# Editing a minibinder against an HTH luxR-type protein

The target was an HTH luxR-type domain-containing protein from Candidatus Buchananbacteria.

Target sequence: MRTENQQELENHIKACLTGELESFRYIFDYTKERIFQYILSRTSNREDSLDITQEIFVDIWKALPRFKYRSVGQFYGFIFLIARRRLIKYYRSRQSQVALSEQHDDLPAERDESDFNNYSDLLTSIKRLRKKHQEVLRLRYWSGLSYQEIGQVLGATETTVKVWHYRAIQKLKKFLKDKI

Starting binder sequence: QPPPMSKSTQIRIMVRLYFGKGGSSDSKESKAVKRFAKIIEKALAIDDDDDEEANMAFLMEILSEDN

Predicted starting complex, target first:
């Protein structure tokens, strides 16, 4: 059973098939913060995130005519597939640059962190998780997706996503206790 | 006479105008980080990892946030 907002989303997606940029404005308004916050959580660089987000929305616009809407979860699967492909390109470019700079002994400094209120330690600890656990946290807390919607994005059941969420939290707890 | 802007160019401008100013998007990032930090603080408050009652209560809380 579709909600009122899901019916309106579907209508605007169909309107984009006719080339109407005004209807794409609805798609942008519906998704903009979820996409940008996800990208920012992955890059930790605002200007890079803005550039990537620009290209993501261009890609969405070009791909929408072939997208067949069935549910909001499937729509988020489509949206975040595009976003994640752009992130792969971004990291590949940065990986090449990092490889070149490693000839200069760019070693990570040991962190002297004792204050839990420092959000930097929390955010850095997410990067120590397995990728699927990181993605659950980012989609849940930065993009605001439901567990069912996250399942559509990651190709897992809602139940599996809930388990991954809990395990991710428990693993972060251990990481943060070890650093104290 | 310059040609009309492509749809792709119009979309890039739309994204830049909304996010390039900062403000609203920065506030939402701060709220997301604060909410996530509160969840982790609650998890850290469970001193004994074997405290099944505390861990179950925490699990039920985080699973209910979908509402």
């Amino acid at each position: 059973m579709r909600t009122e907002n899901q019916q309106e989303l579907e209508n605007h997606i169909k309107a984009c098939l006719t080339g109407e940029l005004e209807s794409f404005r609805y798609i942008f308004d519906y998704t903009k913060e979820r996409i940008f916050q996800y990208i920012l959580s992955r890059t930790s660089n605002r200007e890079d995130s803005l550039d990537i987000t620009q290209e993501i929305f261009v890609d969405i616009w070009k791909a929408l005519p072939r997208f067949k809407y069935r549910s909001v979860g499937q729509f988020y699967g489509f949206i975040f597939l595009i976003a994640r492909r752009r992130l792969i390109k971004y990291y590949r470019s940065r990986q090449s640059q990092v490889a070149l700079s490693e000839q200069h002994d760019d070693l990570p400094a040991e962190r002297d962190e004792s204050d839990f209120n420092n959000y930097s330690d929390l955010l850095t600890s997410i990067k120590r998780l397995r990728k699927k656990h990181q993605e659950v946290l980012r989609l849940r807390y930065w993009s605001g997706l439901s567990y069912q919607e996250i399942g559509q994005v990651l190709g897992a059941t809602e139940t599996t996503v809930k388990v991954w969420h809990y395990r991710a939290i428990q693993k972060l707890k251990k990481f943060l206790k070890d650093k104290i | 006479q310059p040609p009309p802007m492509s749809k792709s160019t119009q979309i890039r401008i739309m994204v830049r105008l909304y996010f390039g100013k900062g403000g609203s998007s920065d506030s939402k990032e701060s709220k997301a980080v604060k909410r996530f930090a509160k969840i982790i603080e609650k998890a850290l408050a469970i001193d004994d990892d074997d405290d099944e009652e505390a861990n179950m209560a925490f699990l039920m809380e985080i699973l209910s946030e979908d509402n």

All structures and effects on binding were computed, not measured, and reflect how a structure prediction model judged the interface.

## Step 1: G22W/D49W/E65W

In the starting binder, loop residue Gly22 grazed target Arg46, Asp49 had no lasting contact, and Glu65 in helix 3 made a backbone hydrogen bond to target Arg140. Predicted affinity hardly moved, so the starting design remained the template, the running best on which edits were made.

Trp22 packed against target Glu33, but the other tryptophans found no steady partner, and binder Ser25 lost its hydrogen bonds to the target. Gains and losses may have cancelled.

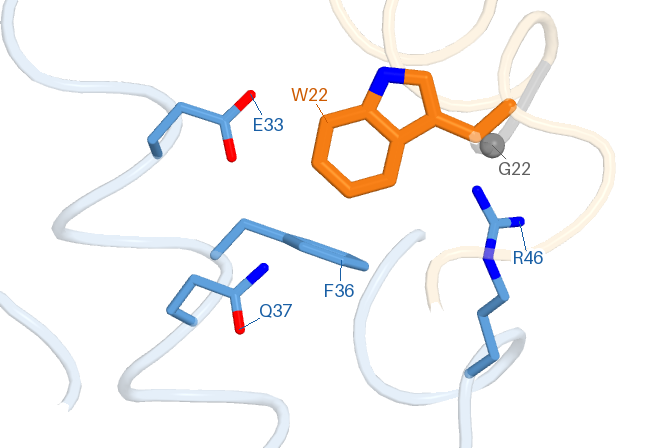
G22W near target Glu33 and Arg46, with the old residue in gray, the new one in orange and target residues in blue. In every panel, a dashed line is a polar contact in that particular model; the text goes by what most predictions agree on, which may be fewer bonds.

## Step 2: S24E

Ser24, in binder helix 2, only brushed target Glu33. The edit gave a predicted gain and entered the template.

Glu24 was just as loosely associated with that target residue, so the contacts did not explain the improvement.

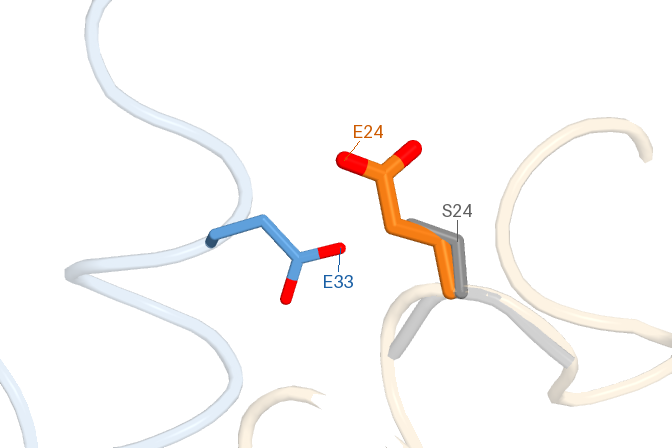
S24E beside target Glu33.

## Step 3: S8K

Ser8 in binder helix 1 rested against target Val58. Lysine left predicted affinity about the same and was not kept.

Lys8 reached both Val58 and Lys62 of the target. Repulsion between the positively charged lysines may have offset the extra packing.

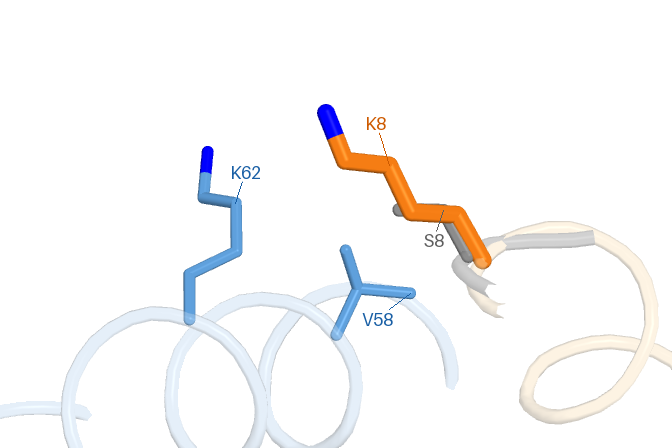
S8K with target Val58 and Lys62.

## Step 4: I11L/I40D/N67D

Binder Ile11, in helix 1, sat among target Leu21, Phe24, Phe57, Val58 and Trp61. Ile40 in helix 2 touched target Leu122, Ile169 and Leu172, while the binder's terminal Asn67 skimmed target Arg140. The result was a large predicted loss, and the template stood.

The binder could no longer be placed reliably, leaving no contacts to interpret. Burying a charged aspartate among hydrophobic side chains was a likely cause, although no edit was tested separately.

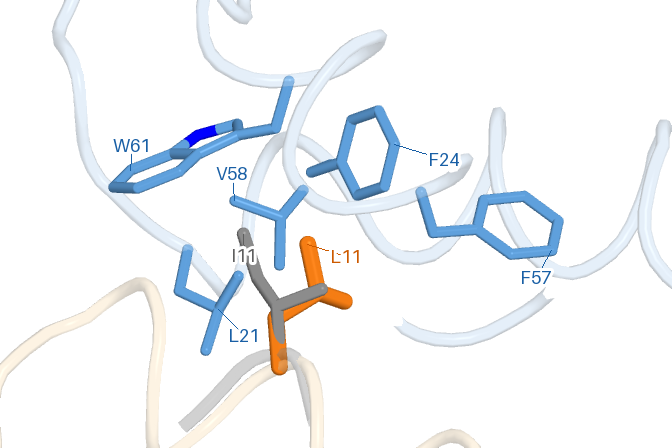
I11L among target Leu21, Phe24, Phe57, Val58 and Trp61.

## Step 5: A43D

Ala43, late in binder helix 2, formed a backbone hydrogen bond to target Lys173. Predicted affinity decreased sharply, and alanine stayed.

Asp43 formed no salt bridge with that lysine and only grazed it and target Ile169. Binder Ile46 lost its backbone bond to the same lysine. The site probably lacked the room or water exposure that a carboxylate needs, despite the opposite charge nearby.

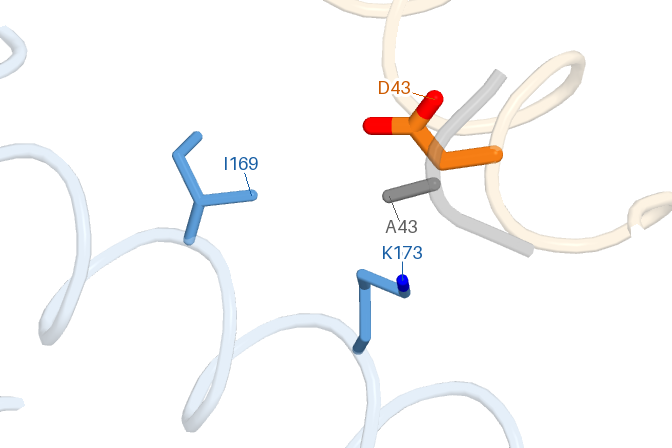
A43D with target Ile169 and Lys173.

## Step 6: E65V

In the current template, binder Glu65 lightly touched target Arg140, Ser146 and Tyr147. Valine was expected to make little difference and was not adopted.

Val65 held no lasting contact, like the tryptophan in step 1, suggesting that this position contributed little.

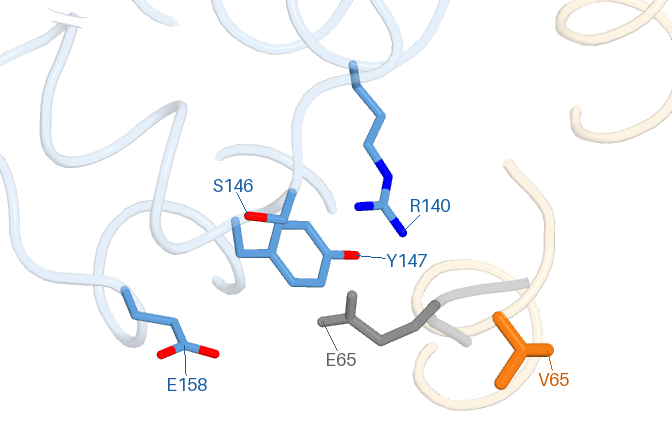
E65V near target Arg140, Ser146 and Tyr147.

## Step 7: M14Y/A43E/I46P

Met14 in binder helix 1 lay against target Phe24, Arg25 and Phe28, while binder Ala43 and Ile46 made backbone hydrogen bonds to target Lys173. Together the edits were expected to hurt badly, and all were dropped.

No trustworthy arrangement of the complex emerged. An acid at position 43 was a plausible culprit given step 5, but the bulky tyrosine or a proline constraining the loop could also have contributed.

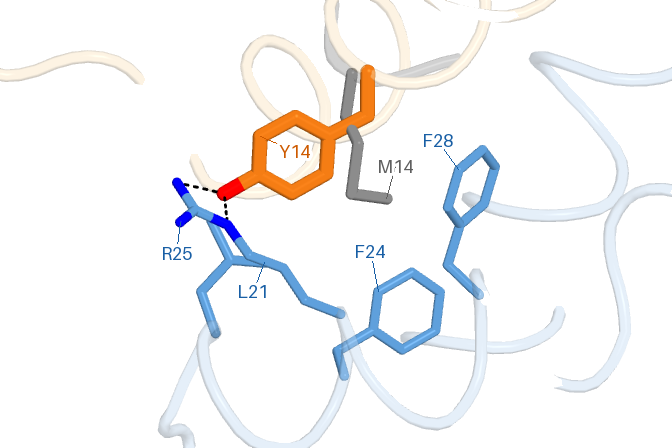
M14Y with target Leu21, Phe24, Arg25 and Phe28.

## Step 8: A37I

Ala37 in binder helix 2 touched target Tyr119. Predicted affinity decreased with isoleucine, leaving the template unchanged.

Ile37 still met the tyrosine, but binder Ser25, Lys28 and Ala32 lost contacts earlier in the helix. The larger, branched side chain may have nudged helix 2 out of its close fit.

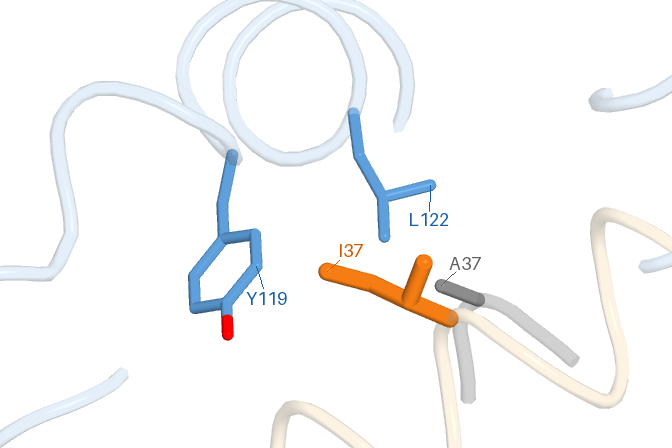
A37I near target Tyr119 and Leu122.

## Step 9: M14Y/A37S/I39L

Binder Met14 contacted target Phe24, Arg25 and Phe28; in helix 2, Ala37 met target Tyr119 and Ile39 met target Tyr141. This combination brought a predicted loss and was set aside.

Ser37 kept its partner and Leu39 added target Ile169, but Tyr14 lost target Phe24. A rigid ring may fit that aromatic patch less well than flexible methionine, though the edits' effects could not be separated.

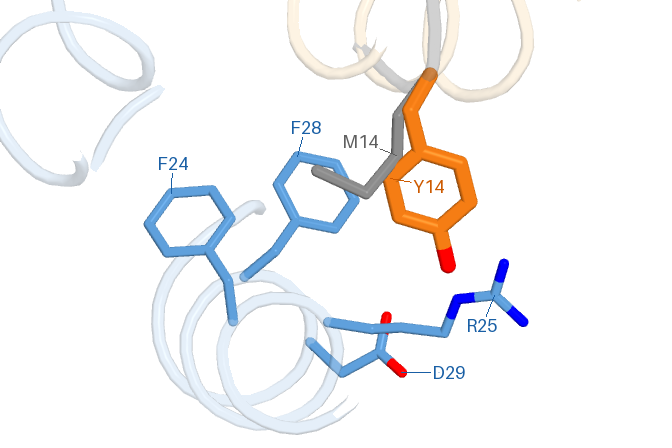
M14Y with target Phe24, Arg25, Phe28 and Asp29.

## Step 10: V33F

Val33 in binder helix 2 nestled against target Tyr119 and Trp142. Phenylalanine was expected to hurt, so valine remained.

Phe33 kept those partners and added target Leu122 and Leu123, yet binder Ser25 and Lys34 lost contacts. As in step 8, added bulk appeared to disturb the fit elsewhere along the helix.

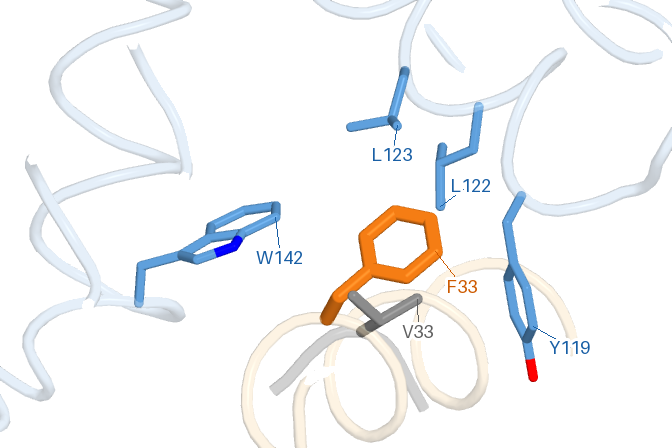
V33F among target Tyr119, Leu122, Leu123 and Trp142.

## Step 11: R16Y/Y18L/I40V

In binder helix 1, Arg16 touched target Leu50, formed a salt bridge with Asp51 and hydrogen-bonded to Gln54. Binder Tyr18 lay against target Phe28, Lys32 and Glu33, hydrogen-bonding to the last, and binder Ile40 met target Leu122, Ile169 and Leu172. Predicted affinity fell, and the template was retained.

On the target, Tyr16 kept only Leu50, Leu18 only Lys32, and Val40 only Leu122. Lost polar bonds and thinner hydrophobic packing were both plausible causes.

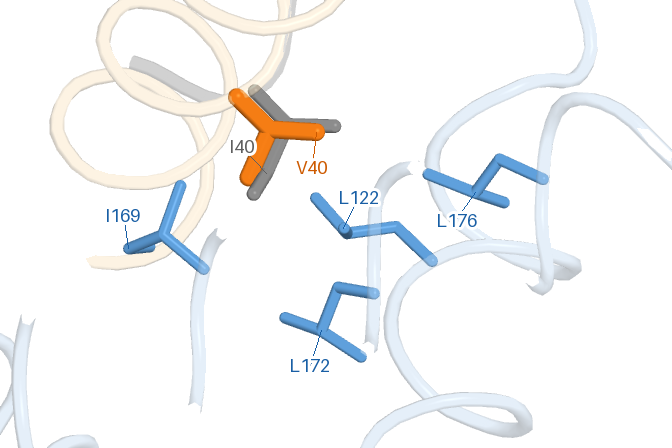
I40V with target Leu122, Ile169, Leu172 and Leu176.

## Step 12: V15H

Val15 in binder helix 1 was tucked among target Phe28, Thr53, Gln54 and Phe57. A large predicted loss ruled out the edit.

His15 hydrogen-bonded to the target backbone at Leu50 and Gln54 but lost both phenylalanines, and neighboring binder residues shed contacts. The pocket apparently suited a compact hydrophobic group better than a larger polar ring.

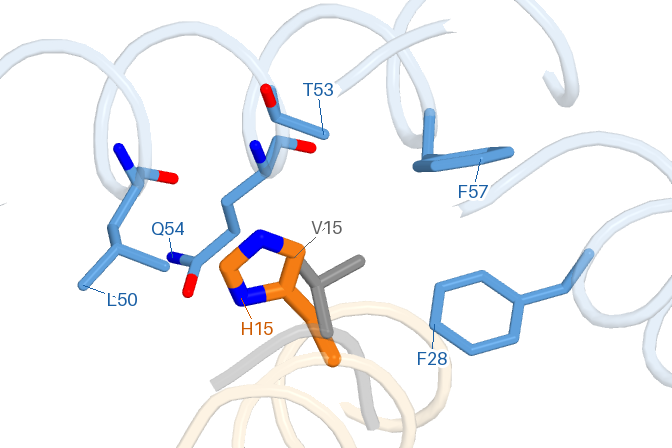
V15H among target Phe28, Leu50, Thr53, Gln54 and Phe57.

## Step 13: E29S/M56Y/S64I

Glu29 in binder helix 2 leaned on target Leu40. In binder helix 3, Met56 had no stable partner and Ser64 skimmed target Arg140. Predicted affinity increased, and all three edits joined S24E in the template.

Tyr56 packed against target Val163 and Tyr166, whereas Ser29 and Ile64 made only glancing contacts. The new aromatic packing offered a possible explanation, but the gain belonged to the set as a whole.

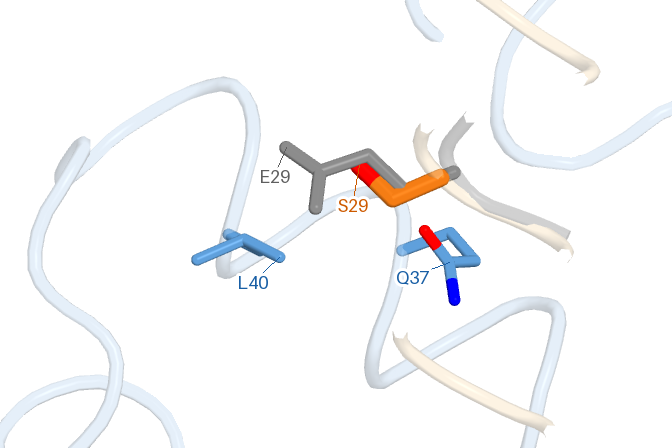
E29S near target Gln37 and Leu40.

## Step 14: A32I

Ala32 in binder helix 2 touched target Trp142. Isoleucine was expected to help and was carried into the template.

Ile32 kept the tryptophan and reached target Gln37, which also gained a hydrogen bond from binder Ser29. The larger side chain probably filled available space, outweighing some contacts lost elsewhere.

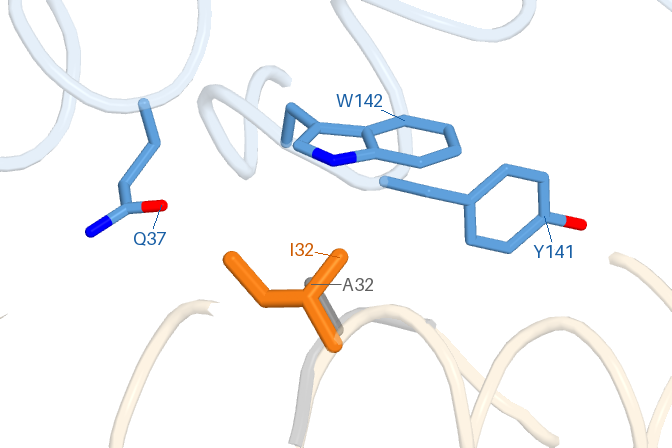
A32I with target Gln37, Tyr141 and Trp142.

## Step 15: R12K/M14R/F19L

All three sites lay in binder helix 1. Arg12 touched target Gln54 and Val58 and paired with Glu55; Met14 met target Phe24, Arg25 and Phe28. Binder Phe19 contacted target Phe28, Lys32, Phe36 and Leu50, with a backbone bond to Arg46. The edits produced a predicted loss and were discarded.

Lys12 preserved the salt bridge. Arg14, however, lost target Phe24 and brought positive charge beside target Arg25, while Leu19 traded target Phe28 and Leu50 for Glu33. Repulsion and poorer hydrophobic coverage may both have mattered.

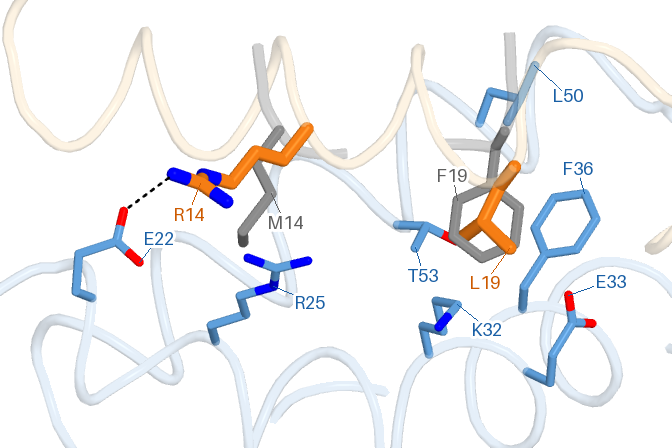
F19L and M14R near target Arg25, Lys32, Glu33, Phe36 and Leu50.

## Step 16: Q10V/V15R/I32F

In binder helix 1, Gln10 touched target Leu21, and Val15 occupied the target pocket of Phe28, Thr53, Gln54 and Phe57. Binder Ile32 met target Gln37 and Trp142. Predicted affinity dropped steeply, so the template held.

The binder shifted on the target: Val10 moved to target Phe28 and Gln54, Arg15 touched only target Leu50, and Phe32 added target Glu33. Consistent with step 12, a large polar residue at position 15 may have dislodged helix 1, although the other edits could have played a part.

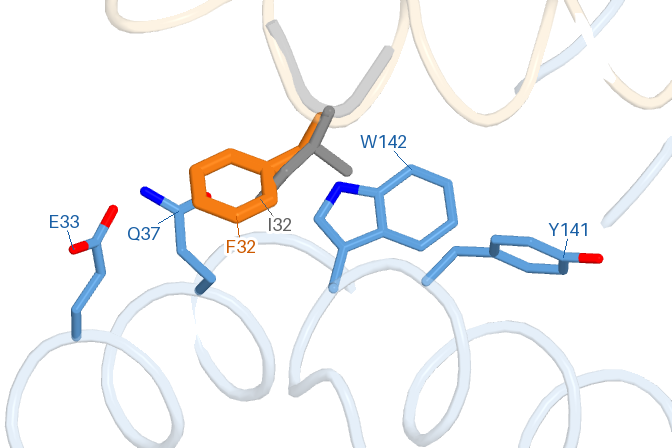
I32F with target Glu33, Gln37, Tyr141 and Trp142.

## The final design

The best design was the template from step 14, carrying S24E/E29S/A32I/M56Y/S64I. It showed a large predicted gain over the start, with a confidently modelled interface.

Final binder sequence: QPPPMSKSTQIRIMVRLYFGKGGESDSKSSKIVKRFAKIIEKALAIDDDDDEEANYAFLMEILIEDN

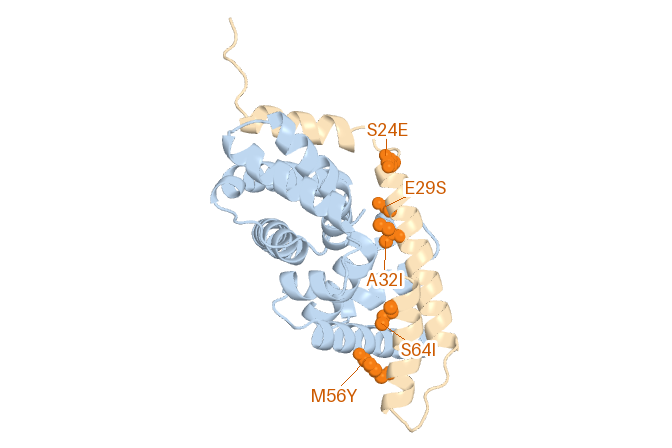
The final complex, with the target in pale blue, the binder in pale orange and side chains that differ from the start as orange spheres.

## What this target wants from a binder

On binder helix 1, the predictions favored hydrophobic Ile11, Met14, Val15 and Phe19 against the target's aromatic surface around Phe24, Phe28 and Phe57. The evidence was clearest for a compact, nonpolar residue at position 15. Alongside these, binder Arg12, Arg16 and Tyr18 supplied salt bridges or hydrogen bonds to acidic target residues.

On helix 2, the favored designs kept hydrophobic Phe36, which was never edited, and Ile40 against the patch around target Leu122. They had isoleucine at 32 beside target Trp142, but a modest valine at 33 and alanine at 37 and 43. Glu24 was favored for unclear reasons, as was the combination of Ser29, Tyr56 and Ile64, with the tyrosine linking helix 3 to target Tyr166.

The predictions argued against an acid at binder position 43, large polar groups at 15, and extra bulk at 33 or 37. Less certainly, because these edits came in groups, they disfavored aspartate or valine at 40, tyrosine or arginine at 14, and removing the polar bonds at 16 and 18.